# Designing a minibinder against a PKD domain-containing protein

The target is a PKD domain-containing protein from Bacteroidota.

Target sequence: MKRLSLIAIFAFTFAACDKDDGKSIVDCLGESIFLNAHHSISGENPMQVNYSVTYEGSHTLNNTVKWDFGDGTQQTVTGTEVSHTYSQPGNYTATASVKVSVNGATCSSDLHEHVTIQ

Starting binder sequence: DDNETVEEMIAKLKAMKAYYLRIMAREEAGEEFEGFDEKEFTRQFKALMKKVWRKASPKEKEKNAEALIELILFLKMIEANN

Modelled complex:
């Protein structure tokens, strides 16, 4: 763990969360801990990854998820699952951008999944 | 475990964070700390954080908001490093 990363992340994040209307912001942060992204490599095609998002909280996950697959391609889907086939082996970071409705507010979160394609 | 208060669980999370930061400081200073499983620590921290959030009433969340925000942001930081 690098010293600069720890200090910079904490200070930046703390400053960004120190704004008005604390109840909605706190609820969004708290609910974000129940969001997870997942992946599995297709048994039929080792270049194909099945991605998903799960939400274990008590509010409403918006059914639209924006995926960035880390290879220069993106896809917005209805539902929490998507399949993507990579054209080259490599290490990719996929990002799912999701929204949760919390007490009349919309909370946005980015979820990351690291995948290695052989 | 069922009899723990929200405040007691928050105190445990704060102690876990302090322990983590002490380990990271020792590693930065060139010391090795064998036997520290960062992924398992993160899983345990997250599980306790979820338990706190589910158990805490809205009033308890408001009363402990600063601590909860700090602990949640810490969790997100260590998840990004794993």
């Amino acid at each position: 763990m690098k010293r600069l990363s720890l200090i910079a992340i904490f200070a930046f994040t703390f400053a960004a969360c120190d704004k008005d209307d604390g109840k909605s912001i706190v609820d969004c942060l708290g609910e974000s801990i129940f969001l997870n992204a997942h992946h599995s490599i297709s048994g039929e095609n080792p270049m194909q990854v099945n991605y998903s998002v799960t939400y274990e909280g008590s509010h409403t996950l918006n059914n639209t998820v924006k995926w960035d697959f880390g290879d220069g391609t993106q896809q917005t889907v209805t539902g929490t699952e998507v399949s993507h086939t990579y054209s080259q082996p490599g290490n990719y970071t996929a990002t799912a951008s999701v929204k949760v409705s919390v007490n009349g507010a919309t909370c946005s979160s980015d979820l990351h999944e690291h995948v290695t394609i052989q | 475990d069922d009899n723990e208060t929200v405040e007691e669980m928050i105190a445990k999370l704060k102690a876990m964070k302090a322990y983590y930061l002490r380990i990271m400081a020792r590693e930065e200073a060139g010391e090795e700390f064998e036997g520290f499983d960062e992924k398992e620590f993160t899983r345990q921290f997250k599980a306790l954080m979820k338990k706190v959030w589910r158990k805490a009433s809205p009033k308890e969340k408001e009363k402990n908001a600063e601590a909860l925000i700090e602990l949640i942001l810490f969790l997100k930081m260590i998840e990004a490093n794993n």

All structures and binding effects here are predicted by computation, and none is measured.

## 1. R54M and L75F

Combining R54M and L75F gives a large predicted loss against the starting binder, which serves as the reference until a mutant improves on it. In binder helix 2, M54 still rests against target F34 but cannot make the arginine's hydrogen bond to the backbone of target E56. In helix 3, F75 only grazes target I33, as leucine does, and binder K76 loses its hydrogen bond to target S32. The effects of the two substitutions cannot be separated.

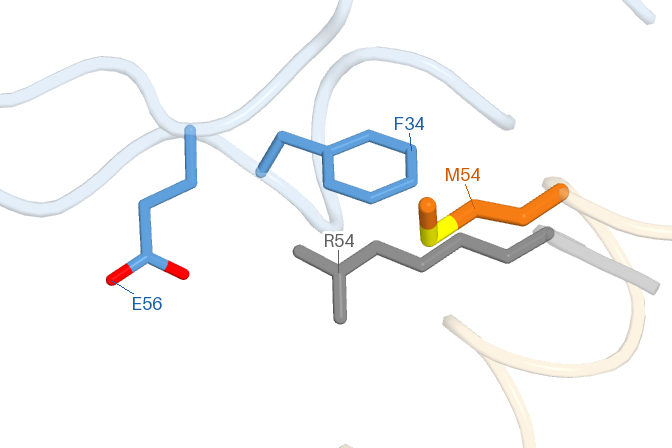
R54M beside target F34 and E56, with the old side chain in gray, the new one in orange and target residues in blue. In every panel, a dashed line is a polar contact in that particular model; the description keeps to bonds found in a majority of the models.

## 2. R54M and N81W

R54M paired with N81W is predicted to be harmful. W81, at the end of helix 3, reaches target L6 and I7 where asparagine has no lasting contact, and binder K46 gains contact with target I33. The hydrogen bonds to target E56 and S32 again disappear. The added nonpolar contact does not appear to offset the costs of this pair.

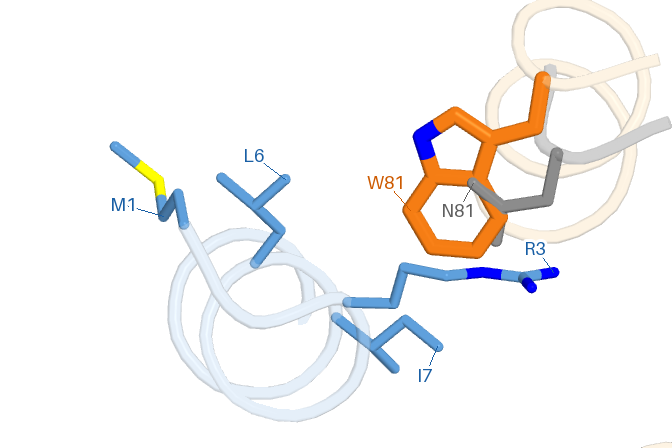
N81W with target M1, R3, L6 and I7.

## 3. E38D

E38D is predicted to be neutral. The shorter acid in helix 2 forms a salt bridge with target R3, whereas glutamate has no stable partner, and the binder shifts on the target. An exposed charge pair may add little because water competes for both groups.

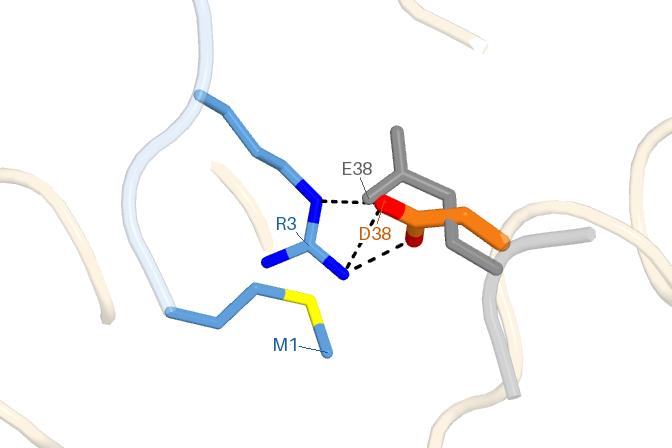
E38D with target M1 and R3.

## 4. K46Y

K46Y brings neither a predicted gain nor a loss. Tyrosine keeps the hydrogen bond that this helix 2 lysine makes to target N36, and also lies against target I33 and bonds to its backbone. The binder moves, bringing its N81 against target R3. Tyrosine seems an adequate polar replacement, but the extra contacts yield no advantage.

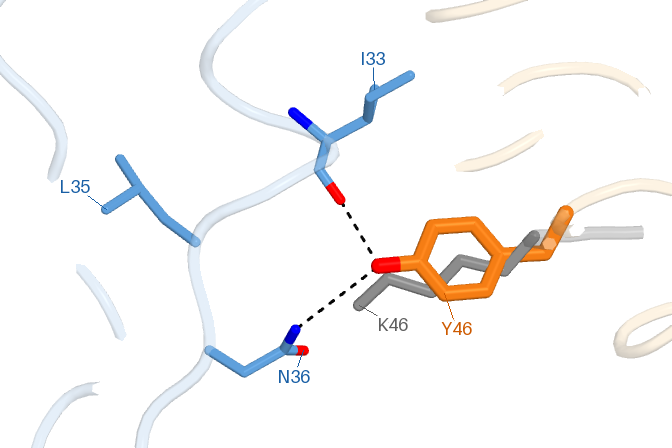
K46Y with target I33, L35 and N36.

## 5. E27S

The helix 1 substitution E27S is predicted to be harmless, without being helpful. The binder's placement changes, but neither side chain holds a contact with the target, which probably explains the tolerance.

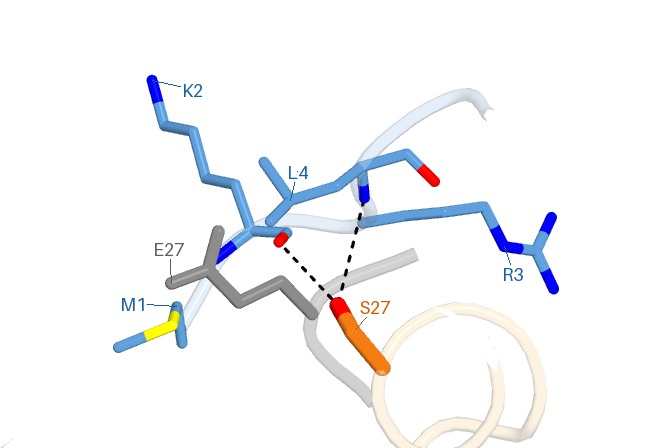
E27S with target M1, K2, R3 and L4.

## 6. I72Y

I72Y is predicted to be very harmful. Like isoleucine, the tyrosine in helix 3 touches target L29 and I33, and it adds a hydrogen bond to target S32. The binder resettles, with its K61 pairing with target D27 and its L68 meeting target V26. However, binder K46 loses target N36, and binder W53 loses target D27 and E31. The larger ring may fit this nonpolar patch only by displacing helix 2 from its partners.

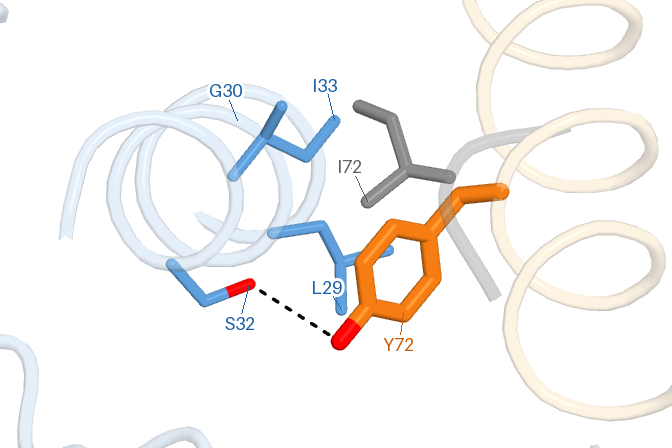
I72Y among target L29, G30, S32 and I33.

## 7. E38W and K50F

A large predicted loss follows from E38W with K50F, both in helix 2. In the reference, E38 has no regular partner, while K50 lies across target I33 and F34 and forms a salt bridge with target E56. The mutant cannot be placed reliably on the target, so its contacts offer no explanation. Phenylalanine cannot form that bridge, but either substitution could be responsible.

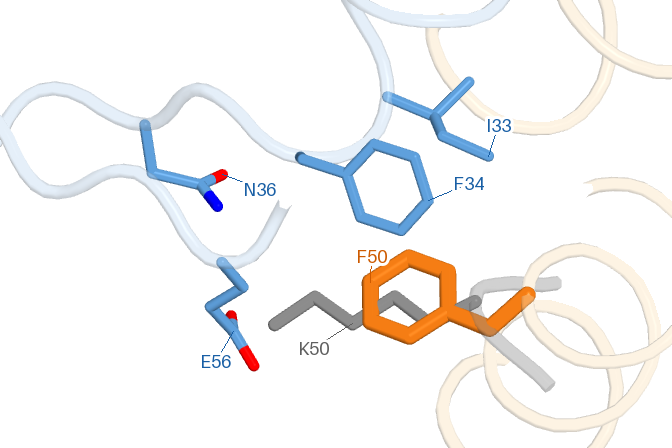
K50F with target I33, F34, N36 and E56.

## 8. I72R and M77G

Together, I72R and M77G in helix 3 are predicted to be harmful. R72 retains contact with target L29 and I33 and hydrogen bonds to target S32 and the L29 backbone. Neither M77 nor G77 engages the target steadily. The binder shifts, bringing its M24 and E27 to target R3 and its K46 to target I33.

As with I72Y, binder K46 loses target N36 and binder W53 loses target D27 and E31, suggesting that long side chains at 72 disturb the fit. Glycine may also weaken the helix.

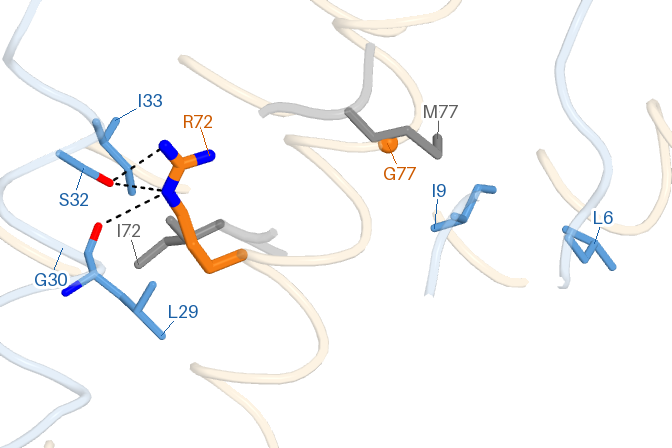
I72R and M77G with target L6, I9, L29, G30, S32 and I33.

## 9. K46F

K46F produces a predicted loss. The ring touches target I33 but gives up the hydrogen bond to target N36, and in the altered arrangement binder I72 leaves target I33. Since tyrosine keeps that bond and is tolerated, a polar tip at position 46 appears to matter.

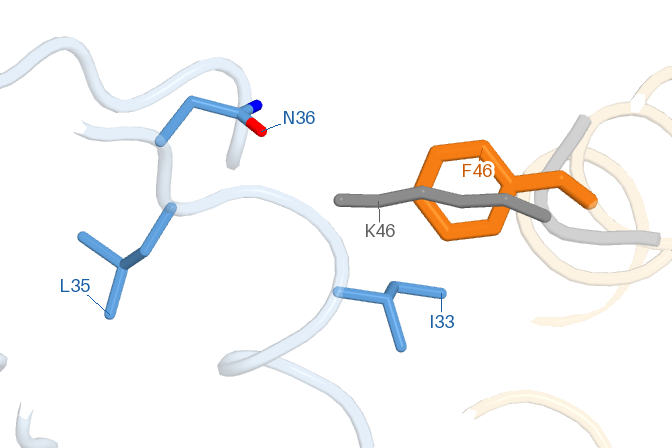
K46F with target I33, L35 and N36.

## 10. I69W

I69W, in helix 3, is predicted to be harmful. Isoleucine sits against target V26 and L29, while tryptophan keeps L29 and exchanges V26 for I25. Binder M24, E27 and E38 all gain contact with target R3, without rescuing the mutant. The bulky ring may suit this patch less well than an aliphatic chain.

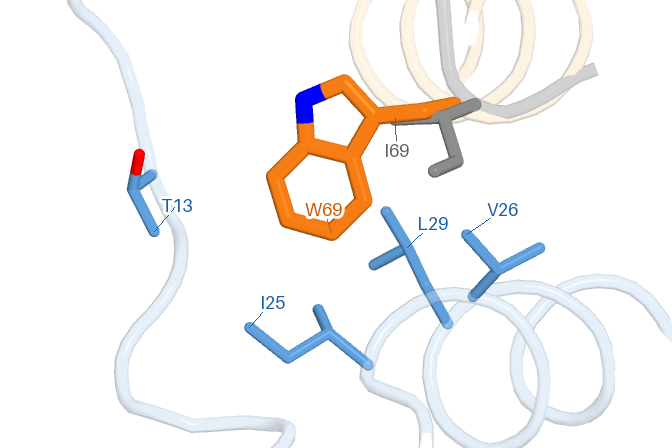
I69W with target T13, I25, V26 and L29.

## 11. E62Y and M77W

The helix 3 pair E62Y and M77W gives a predicted loss. Y62 forfeits the salt bridge to target K23 and finds no replacement. W77 reaches target K2 from a previously unengaged position, and binder E38 and N81 also meet K2. Losing the K23 bridge is a plausible cause, though neither substitution is tested alone.

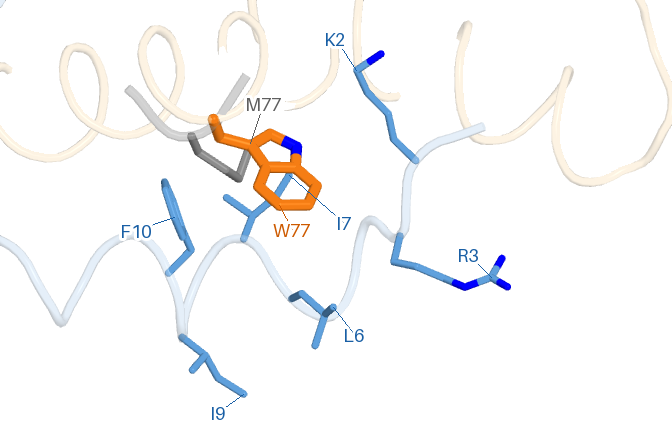
M77W with target K2, R3, L6, I7, I9 and F10.

## 12. A80Y

A80Y is predicted to be helpful, and this mutant replaces the starting binder as the reference. Alanine, near the end of helix 3, makes no lasting contact. Tyrosine lies against target L4 and H112 and makes a backbone hydrogen bond with target H114.

The binder shifts, so that its K46 gains target I33 and a bond to the backbone of target L35, while its W53 loses the bond to target E31. The gain probably comes from extending the interface while preserving most of the existing fit.

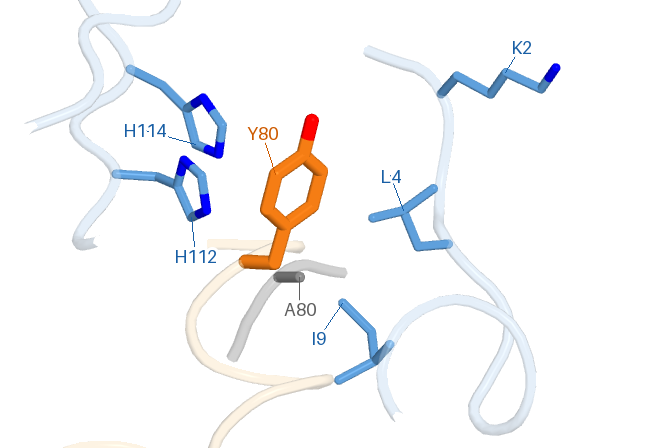
A80Y with target K2, L4, I9, H112 and H114.

## 13. A29G

Added to the A80Y reference, A29G is predicted to be harmless, but offers no gain and is not kept. This helix 1 position is away from the target with either residue.

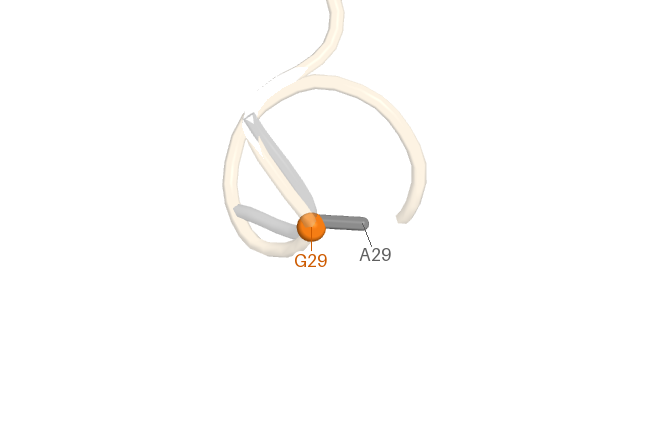
A29G, with the old binder superimposed on the new placement and no target residue near enough to draw.

## 14. R54L

R54L leaves predicted binding about the same. Leucine maintains contact with target F34 and drops the hydrogen bond to the backbone of target E56. That bond therefore looks dispensable in this reference, which cautions against blaming its absence for the losses in the R54M mutants.

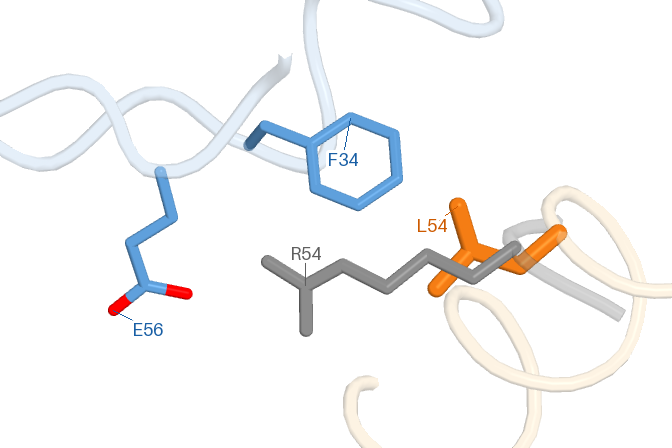
R54L with target F34 and E56.

## 15. L73V

L73V is predicted to be neutral. In the current reference, this helix 3 leucine touches target F10 and T13, having started on target L29. The smaller valine reaches only F10, so the T13 contact seems to contribute little.

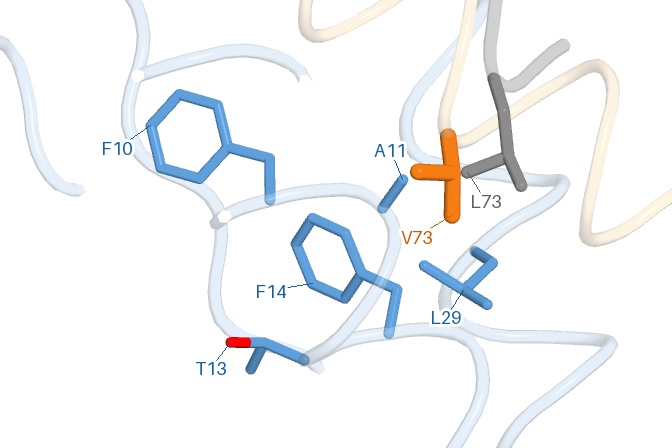
L73V with target F10, A11, T13, F14 and L29.

## 16. I69M

With I69M, no appreciable change is predicted. Methionine covers target V26 and L29 just as isoleucine does. Set beside I69W, this suggests that position 69 accepts a medium-sized nonpolar chain that reaches both residues.

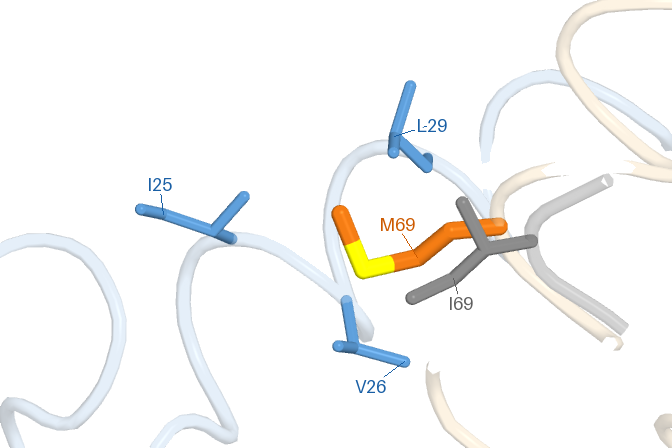
I69M with target I25, V26 and L29.

## 17. K61R

K61R yields a predicted gain and joins A80Y in the reference. Neither lysine nor arginine at this helix 3 position has a persistent target partner. Binder W53 recovers its hydrogen bond to target E31, which may help, but the contacts do not show how the substitution brings this about.

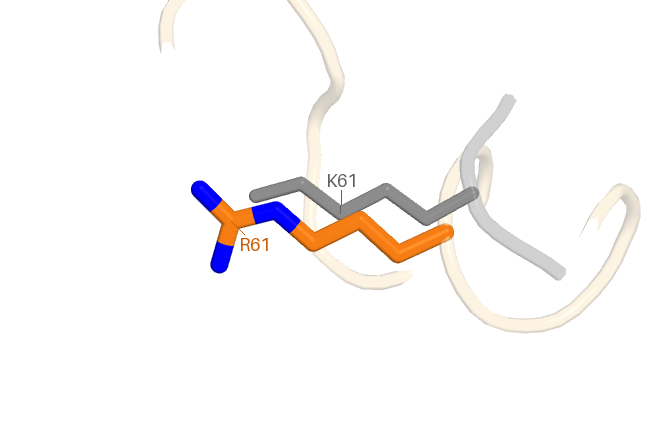
K61R, with no target residue near enough to draw.

## 18. K14F and K50Q

K14F with K50Q is predicted to be helpful, and both are carried forward. Q50 stays against target I33 and F34, exchanging the salt bridge to target E56 for a hydrogen bond to the I33 backbone. Position 14, in helix 1, has no steady target contact before or after. Binder E62 now also presses against target K23, while binder L73 leaves target F10.

A neutral amide is well suited to bonding with backbone beside a nonpolar patch, but an indirect contribution from F14 cannot be excluded.

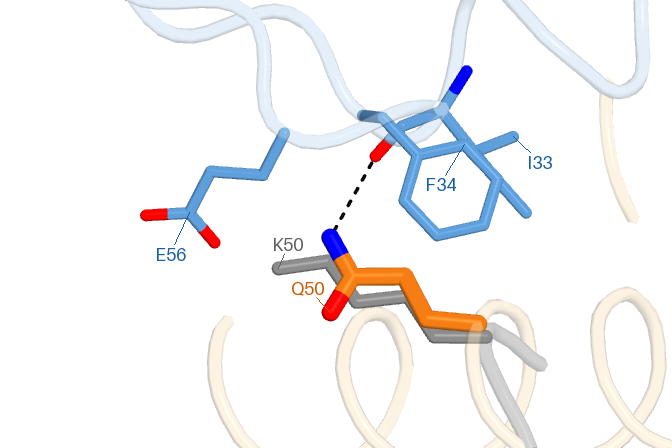
K50Q with target I33, F34 and E56.

## 19. Y80L and N81Q

Y80L combined with N81Q brings a predicted loss, so the reference stands. L80 keeps contact with target H112 but loses target L4 and the bond to target H114. Q81 touches target L6, giving up the asparagine's contact with target R3 and its bond to the backbone of target L4. The end of helix 3 appears less well anchored, through either substitution or both.

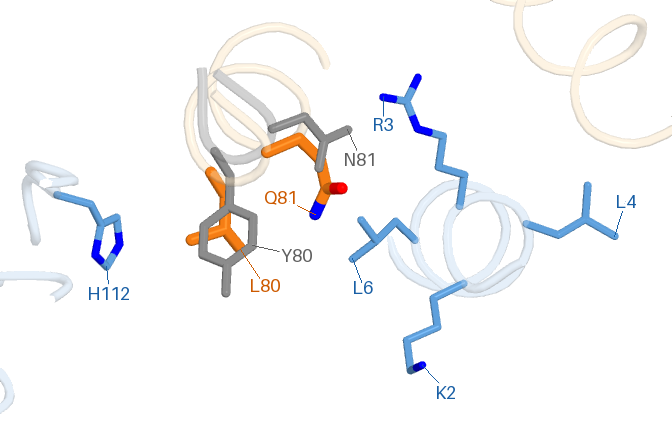
Y80L and N81Q with target K2, R3, L4, L6 and H112.

## The final design and what the target favors

The best design is mutant 18, which carries K14F, K50Q, K61R and A80Y. It shows a large predicted gain over the starting binder, and its interface is modelled with confidence.

Final binder sequence: DDNETVEEMIAKLFAMKAYYLRIMAREEAGEEFEGFDEKEFTRQFKALMQKVWRKASPKEREKNAEALIELILFLKMIEYNN

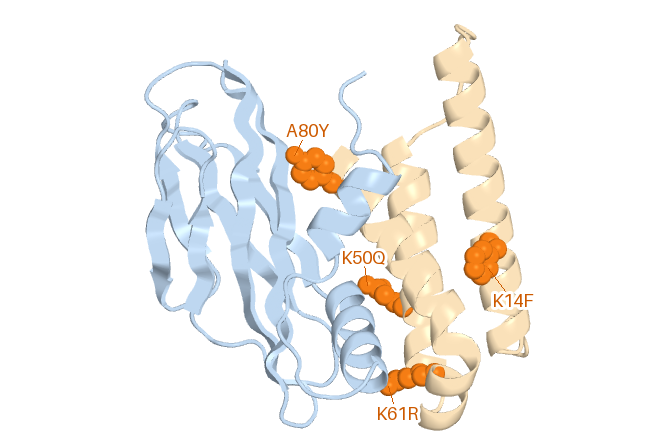
The final complex, with the target in pale blue, the binder in pale orange and side chains that differ from the start as orange spheres.

The predictions favor a binder whose helices 2 and 3 cover the nonpolar target residues V26, L29, I33 and F34. Binder W53 spans much of this surface, though it is never varied. Beside it, the favored residues are isoleucine or methionine at 69 and the compact isoleucine at 72. Arginine or leucine at 54 can cover target F34.

Around this core, the predictions favor polar groups: a hydrogen-bonding tip at binder position 46 for target N36 and, on the evidence of paired substitutions only, glutamine at 50 for the target I33 backbone and glutamate at 62 for target K23. Tyrosine at 80 extends the interface to target L4, H112 and H114, with binder N81 alongside. Arginine at 61 is also favored, without a direct contact.

The predictions argue against bulky rings at 69 or 72, phenylalanine at 46, and new contacts that come at the expense of the central fit. Extra contacts with target K2 or R3 are not enough by themselves to give a predicted gain.